# Nanobody replacements against an SD-repeat protein B domain

The target is an SD-repeat containing protein B domain-containing protein from the FCB group, possibly a single domain of it: MNSGPSFGGTASIDGGVSVDASPWPGLAGWCVELSGPVSATAVTDASGAYLFFGLPAGTYTVCETVQPGWHQTFPTSGPTCATGFGWTTTLLEGRGNSYIDFWNLTP

The starting nanobody is: EVQLVESGGGVVQPGGSLRLSCAASGSTISGYSLAWYRQAPGKQRELVALIIRSGISSSADSVKGRFTISRVNAKDTVYLQMNSLRPEDTALYYCYMSSFLRGELSEYWGQGTLVTVSS

Modelled complex:
């Protein structure tokens, strides 16, 4: 769930949580956690999308919470999260960092 | 060459409305997040509104309830509907399009369109 409209900055992060198989359908209801200059949690929408709006510049770590019965297949390296790997990304003022994505499979 | 061209700016009285358009050429917008930024004289550029690939949008508190961002992917165009305009909304408004696919940033800025709110 987004924590509100702004954290006092001009940057943003968005991306998607998806099944790692064509046509890459989105996974709704997955948690994505942001840490860095500010911390926040978002929950993916019906299309598997999430958004953190109005972030200050700085370096962030983005993690997904992999749901039971699933395993993460992307990213394959990066910071270790509670479940799987995440992303480290550096935001500059006035930048939108889209496609911070996570892919998952279920046996 | 990818280009973003804004239009729709002008002079309007307080309480009035304007609709800004941003047309993309050289690329489709469907794979991008799109935003409107503004910069008033002597102030830092600020994020006004953002619409992501799925159509979810958010806007700054200062314009919430008054400005609405929308996108029409078939026309490669993003819009900003500006209602109940105030003098403090006077600024140069910029369109911005970005993608950070697999850690690779692609970003494009428009040239800006001027909005002046004065009596």
């Amino acid at each position: 769930m987004n924590s509100g409209p702004s954290f006092g900055g001009t940057a943003s992060i968005d991306g998607g949580v998806s099944v790692d198989a064509s046509p890459w359908p989105g996974l709704a209801g997955w948690c994505v956690e942001l840490s860095g200059p500010v911390s926040a949690t978002a929950v993916t929408d019906a299309s598997g999308a999430y958004l953190f709006f109005g972030l200050p510049a700085g370096t962030y770590t983005v993690c997904e919470t992999v749901q039971p019965g699933w395993h993460q297949t992307f990213p394959t390296s990066g910071p270790t999260c509670a479940t799987g790997f995440g992303w480290t990304t550096t935001l500059l003022e006035g930048r939108g960092n889209s496609y911070i994505d996570f892919w998952n499979l279920t046996p | 060459e990818v280009q973003l061209v804004e239009s729709g700016g002008g002079v309007v009285q307080p309480g009035g409305s304007l609709r800004l358009s941003c047309a993309a050429s050289g690329s489709t917008i469907s794979g991008y997040s799109l935003a409107w930024y503004r910069q008033a004289p002597g102030k830092q550029r600020e994020l006004v509104a953002l619409i992501i690939r799925s159509g979810i949008s958010s806007s700054a508190d200062s314009v919430k309830g008054r400005f609405t961002i929308s996108r029409v992917n078939a026309k490669d165009t993003v819009y900003l509907q500006m209602n109940s305009l105030r003098p403090e909304d006077t600024a140069l408004y910029y369109c911005y399009m970005s993608s950070f696919l697999r850690g690779e940033l692609s970003e494009y800025w428009g040239q800006g369109t001027l909005v002046t709110v004065s009596s």

The site spans target strands bearing T10, D14, D45, A49, L51, F53 and R95, and loops that include S98 to D101. Numbering runs sequentially along each chain, without an antibody scheme. All structures and binding changes here are computed predictions, not experimental observations.

## Trial 1: S59G

Binder S59, in CDR2, only grazes target F53. What follows from trimming it to glycine?

The design is level with the start by the score and is not kept. Glycine still grazes F53, so the serine side chain probably contributes little.

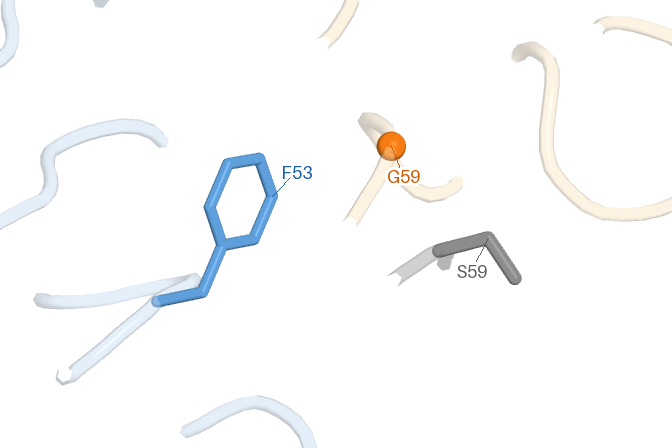
S59G near target F53, with the old side chain gray, the new one orange and target residues blue. These views use one predicted model apiece and draw its polar contacts as dashes; only those that persist from model to model count as bonds in the text.

## Trial 2: S58Y

Binder S58, also in CDR2, rests against target F53. How does tyrosine fare there?

It is inferior by the score. No reliable binding pose emerges, and the ring may be too bulky for this space.

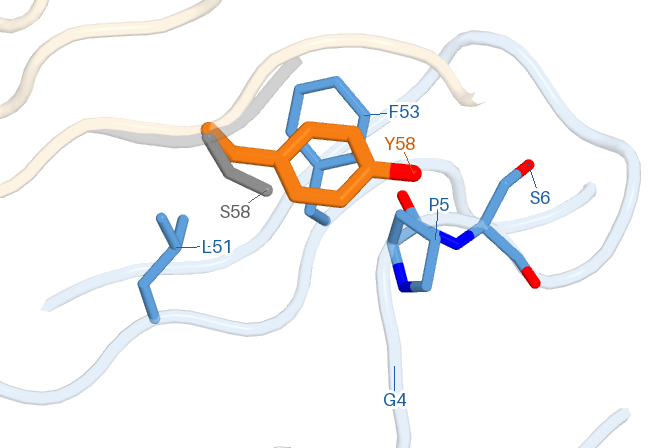
S58Y laid onto the earlier pose, with target G4, L51 and F53.

## Trial 3: I52W

In CDR2, binder I52 lies against target D14 and L51. What does tryptophan do in its place?

By the score, this variant is inferior. Its placement on the target is uncertain, possibly because the large indole crowds a spot that accommodates isoleucine.

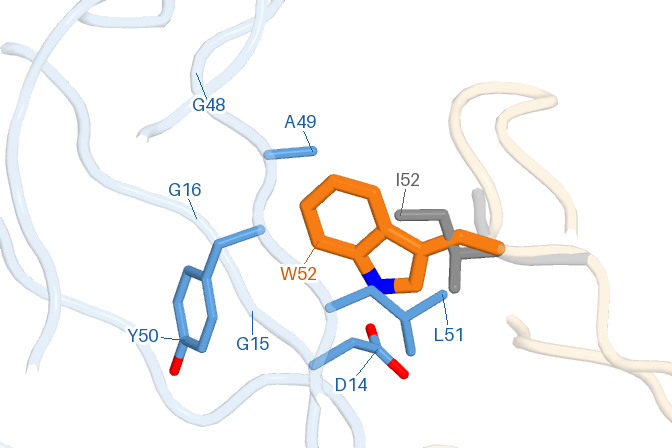
I52W laid onto the earlier pose, with target D14, A49 and L51.

## Trial 4: R53L

Binder R53, in CDR2, leans on target Y99 and forms a salt bridge with D101. How does leucine compare?

Leucine is inferior by the score and yields no dependable pose. A purely hydrophobic side chain may be a poor neighbor for this partly polar patch.

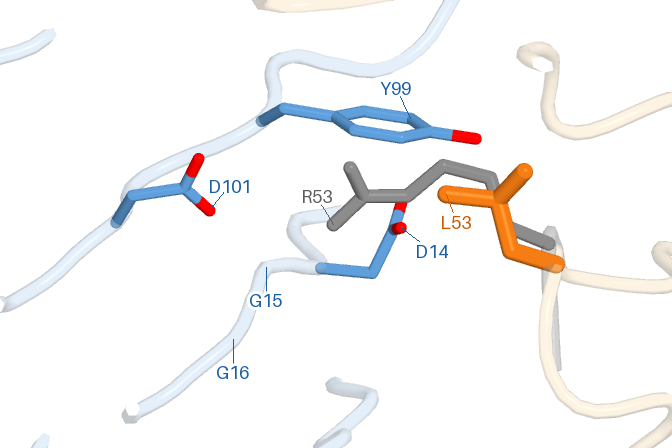
R53L with target D14, Y99 and D101.

## Trial 5: S33K

Binder S33, in CDR1, hydrogen-bonds to target D14. What happens with a positively charged lysine?

The result is inferior by the score, and the complex cannot be modelled with confidence. Although its charge complements aspartate, lysine may be too long here.

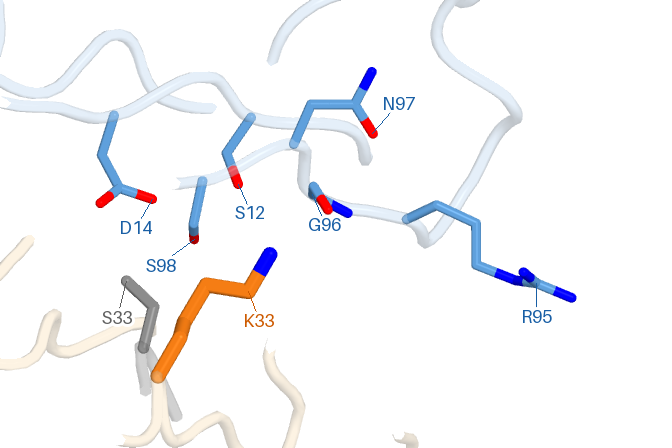
S33K with target D14, N97 and S98.

## Trial 6: R53G

Binder R53 contacts target Y99 and D101. What is the effect of removing its side chain?

Glycine proves inferior by the score, with no trustworthy pose. It leaves nothing to reach Y99 and may also loosen CDR2.

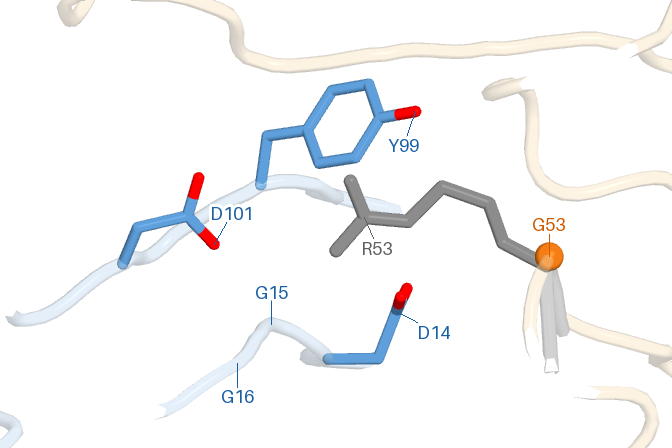
R53G with target D14, Y99 and D101.

## Trial 7: S33E

Glutamate replaces binder S33, the hydrogen-bond partner of target D14. Which way does the prediction go?

This design is inferior by the score, and its pose is unresolved. Repulsion from D14 is plausible, but lysine also fares poorly, so length or any charge may be the shared problem.

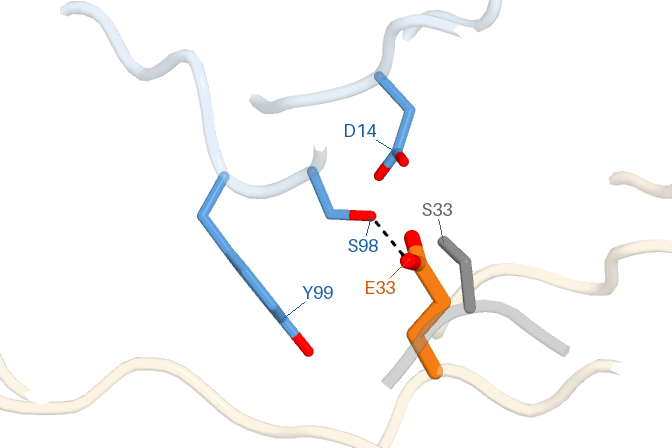
S33E with target D14, S98 and Y99.

## Trial 8: S59P

Binder S59 makes only glancing contact with target F53. What does proline change?

It makes the design inferior by the score, without a convincing pose. Since glycine is tolerated, the likely cause is proline's constraint on the backbone, or its missing amide hydrogen.

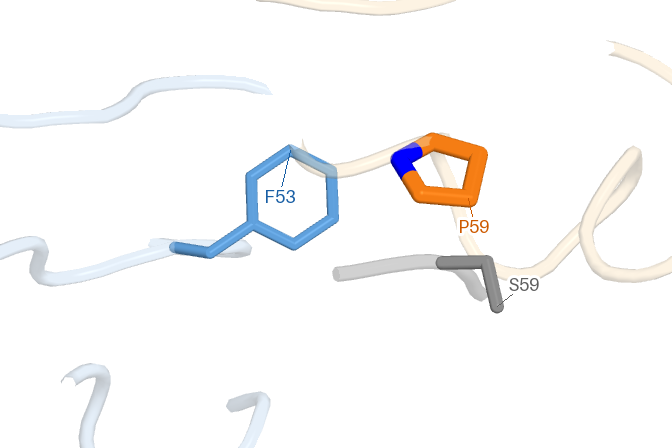
S59P beside target F53.

## Trial 9: S54G

Binder S54, in CDR2, hydrogen-bonds to target D45. How does glycine perform here?

The two are comparable by the score, and serine stays. G54 has no lasting target contact, and binder S99 stops packing against target Y99. The bond to D45 appears dispensable.

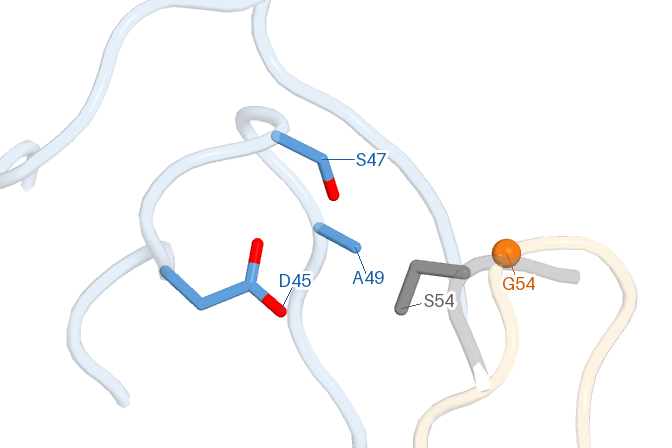
S54G with target D45, S47 and A49.

## Trial 10: S33N

Binder S33 bonds to target D14 through its hydroxyl. What comes of substituting asparagine's amide?

By the score it is about a tie, and the replacement is not kept. N33 hydrogen-bonds to target D14 and S98. The pose shifts: binder L47 trades target T10 for G94, and binder L50 loses target L51. A compact, neutral polar residue seems acceptable, with gains perhaps offsetting losses.

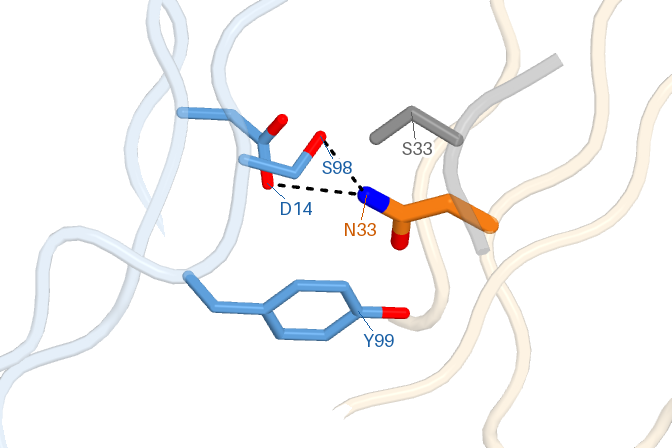
S33N with target D14, S98 and Y99.

## Trial 11: R53E

Binder R53 sits against target Y99 and pairs with D101. What does reversing its charge do?

The design is roughly equal by the score, so arginine stays. E53 merely brushes Y99, the salt bridge disappears, and binder R102 loses target W103. The bridge therefore seems inessential. A long polar side chain may be what leucine and glycine fail to supply, though the contacts do not settle this.

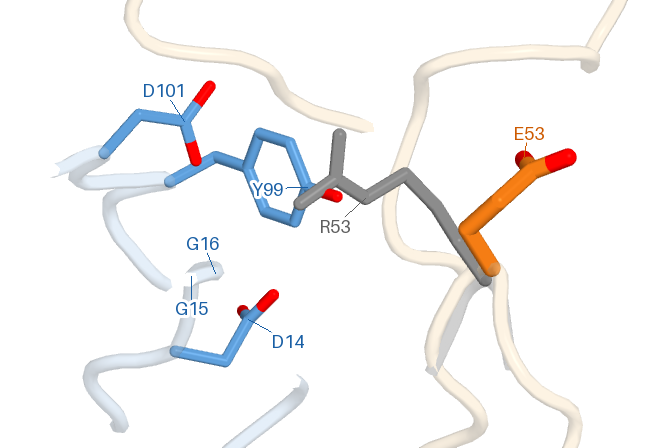
R53E with target D14, Y99 and D101.

## Trial 12: S98H

Binder S98, in CDR3, hydrogen-bonds to the backbone of target G96. How does histidine fare?

It is superior by the score, by a wide margin, and becomes the best design so far. H98 hydrogen-bonds to target D14 and N97 and packs against Y99. Binder I52 gains target A49 and Y50, and binder R53 bonds to the backbone of target S47, while a few other contacts lapse. The imidazole probably helps by offering both polar atoms and a ring surface where serine has only a hydroxyl.

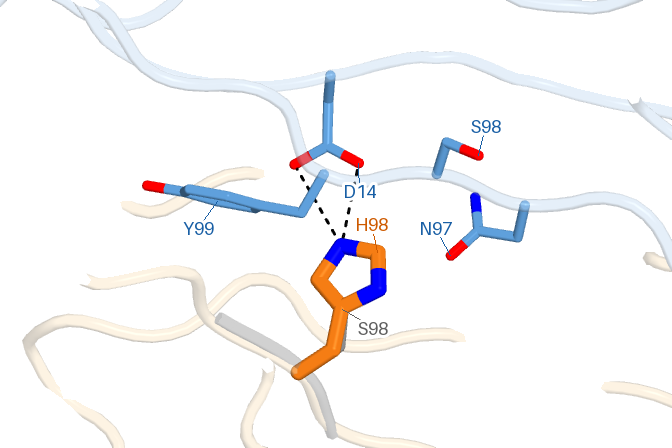
S98H with target D14, N97 and Y99, the old binder laid onto the new pose.

## Trial 13: G103T

In the design carrying S98H, binder G103 of CDR3 just brushes target F74. What does threonine do there?

Threonine is inferior by the score and is dropped. It makes no persistent target contact, and the pose shifts. Binder I52 and R53 lose their new contacts with target A49, Y50 and S47, while binder G31 and Y37 gain others. The loop may need glycine's backbone freedom.

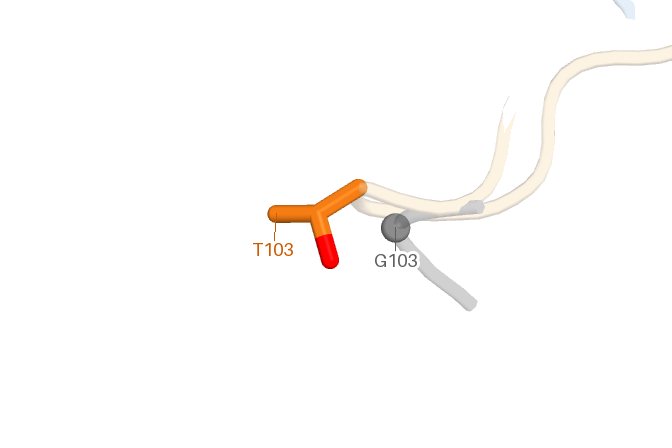
S98H design with G103T, the old binder laid onto the new pose and no target residue close enough to draw.

## Trial 14: I56L

Binder I56, in CDR2, packs against target D45. What happens when its isomer leucine joins S98H?

The variant is superior by the score and becomes the best design so far. L56 packs against target A49, Y50 and L51, a more hydrophobic surface than aspartate offers. The pose shifts, with much the same changes elsewhere as G103T produces, so leucine's own packing is the likelier source of the predicted gain.

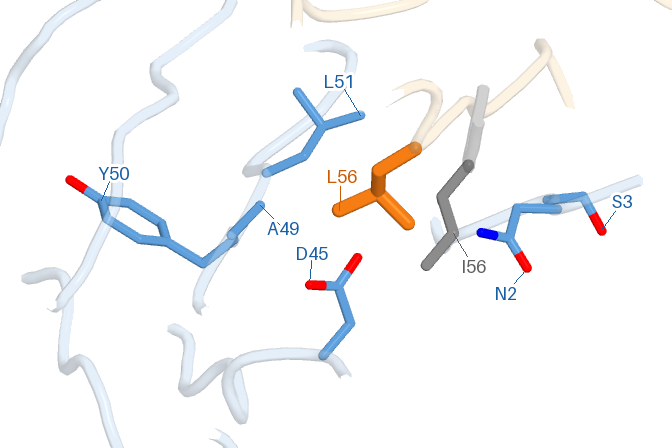
I56L with target D45, A49, Y50 and L51.

## Trial 15: S54T

With S98H and I56L in place, binder S54 lightly touches target D45, S47 and A49. How does threonine compare?

It is on a par by the score and is not adopted. T54 packs against A49, to no evident benefit. Together with the glycine result, this suggests a position that contributes little.

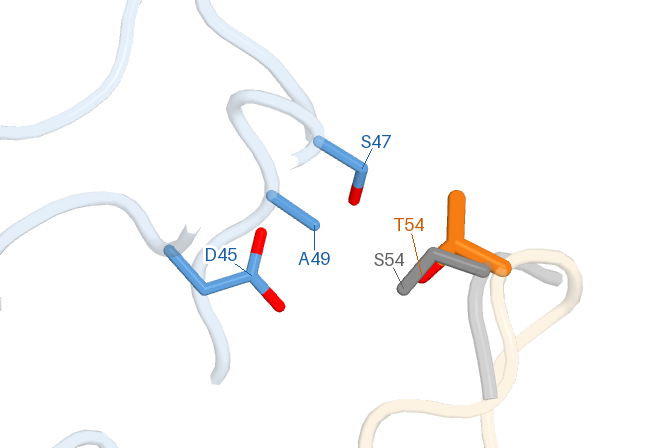
S54T with target D45, S47 and A49.

## Trial 16: S59G

Binder S59 now skims target S3, G4 and F53. What does glycine do in this setting?

The design is essentially unchanged by the score, and serine remains. G59 grazes only F53, so the other light contacts appear expendable.

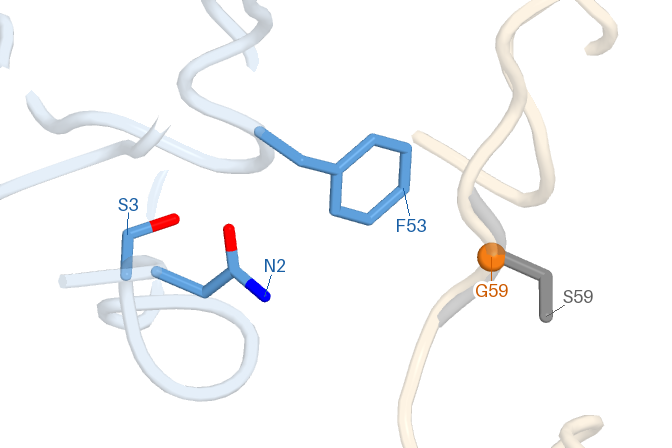
S59G with target N2, S3 and F53.

## Trial 17: S99T

Binder S99, in CDR3, makes faint contact with target S98 and Y99. What follows from adding threonine's methyl group?

The replacement is inferior by the score and is set aside. T99 touches the same residues just as faintly, while binder R53 loses a hydrogen bond to target Y99 and gains a salt bridge with D14. Branching beside binder H98 may disturb the loop, but the contacts give no clear explanation.

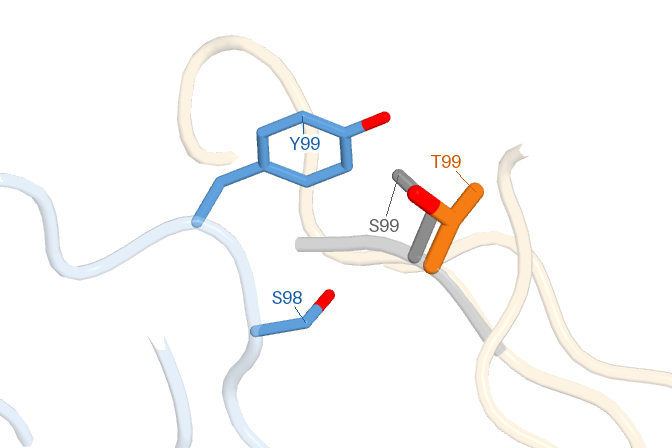
S99T with target S98 and Y99.

## The resulting design

The overall best carries S98H and I56L and is far superior to the start by the score: EVQLVESGGGVVQPGGSLRLSCAASGSTISGYSLAWYRQAPGKQRELVALIIRSGLSSSADSVKGRFTISRVNAKDTVYLQMNSLRPEDTALYYCYMHSFLRGELSEYWGQGTLVTVSS

Its interface is predicted with confidence. Here binder H98 packs against target G96 and bonds to its backbone, so the histidine's exact partners vary with the pose.

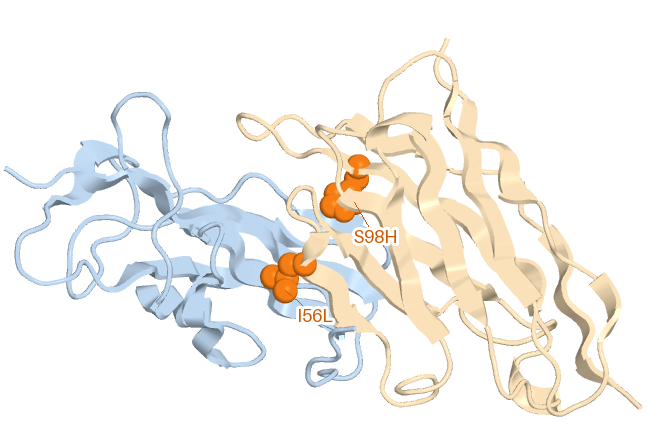
The whole final complex, with the target pale blue, the binder pale orange and side chains that differ from the start as orange spheres.

## What this target wants from a binder

The predictions favor histidine at binder position 98, beside the target's G96 to Y99 stretch, and leucine at 56, against target A49, Y50 and L51. Binder L47, L50 and I52 extend the hydrophobic contact over target L51 and F53. Binder Y37 holds target T10, while Y96, L105 and E107 surround target R95. Of these supporting residues, only I52 is tested.

Binder position 33 is best kept small, neutral and able to bond to target D14. Position 53 appears to prefer a long polar side chain, of either charge, while 54 accepts serine, glycine or threonine.

The predictions disfavor tryptophan at binder position 52, tyrosine at 58, lysine or glutamate at 33, leucine or glycine at 53, proline at 59, and threonine at 99 or 103.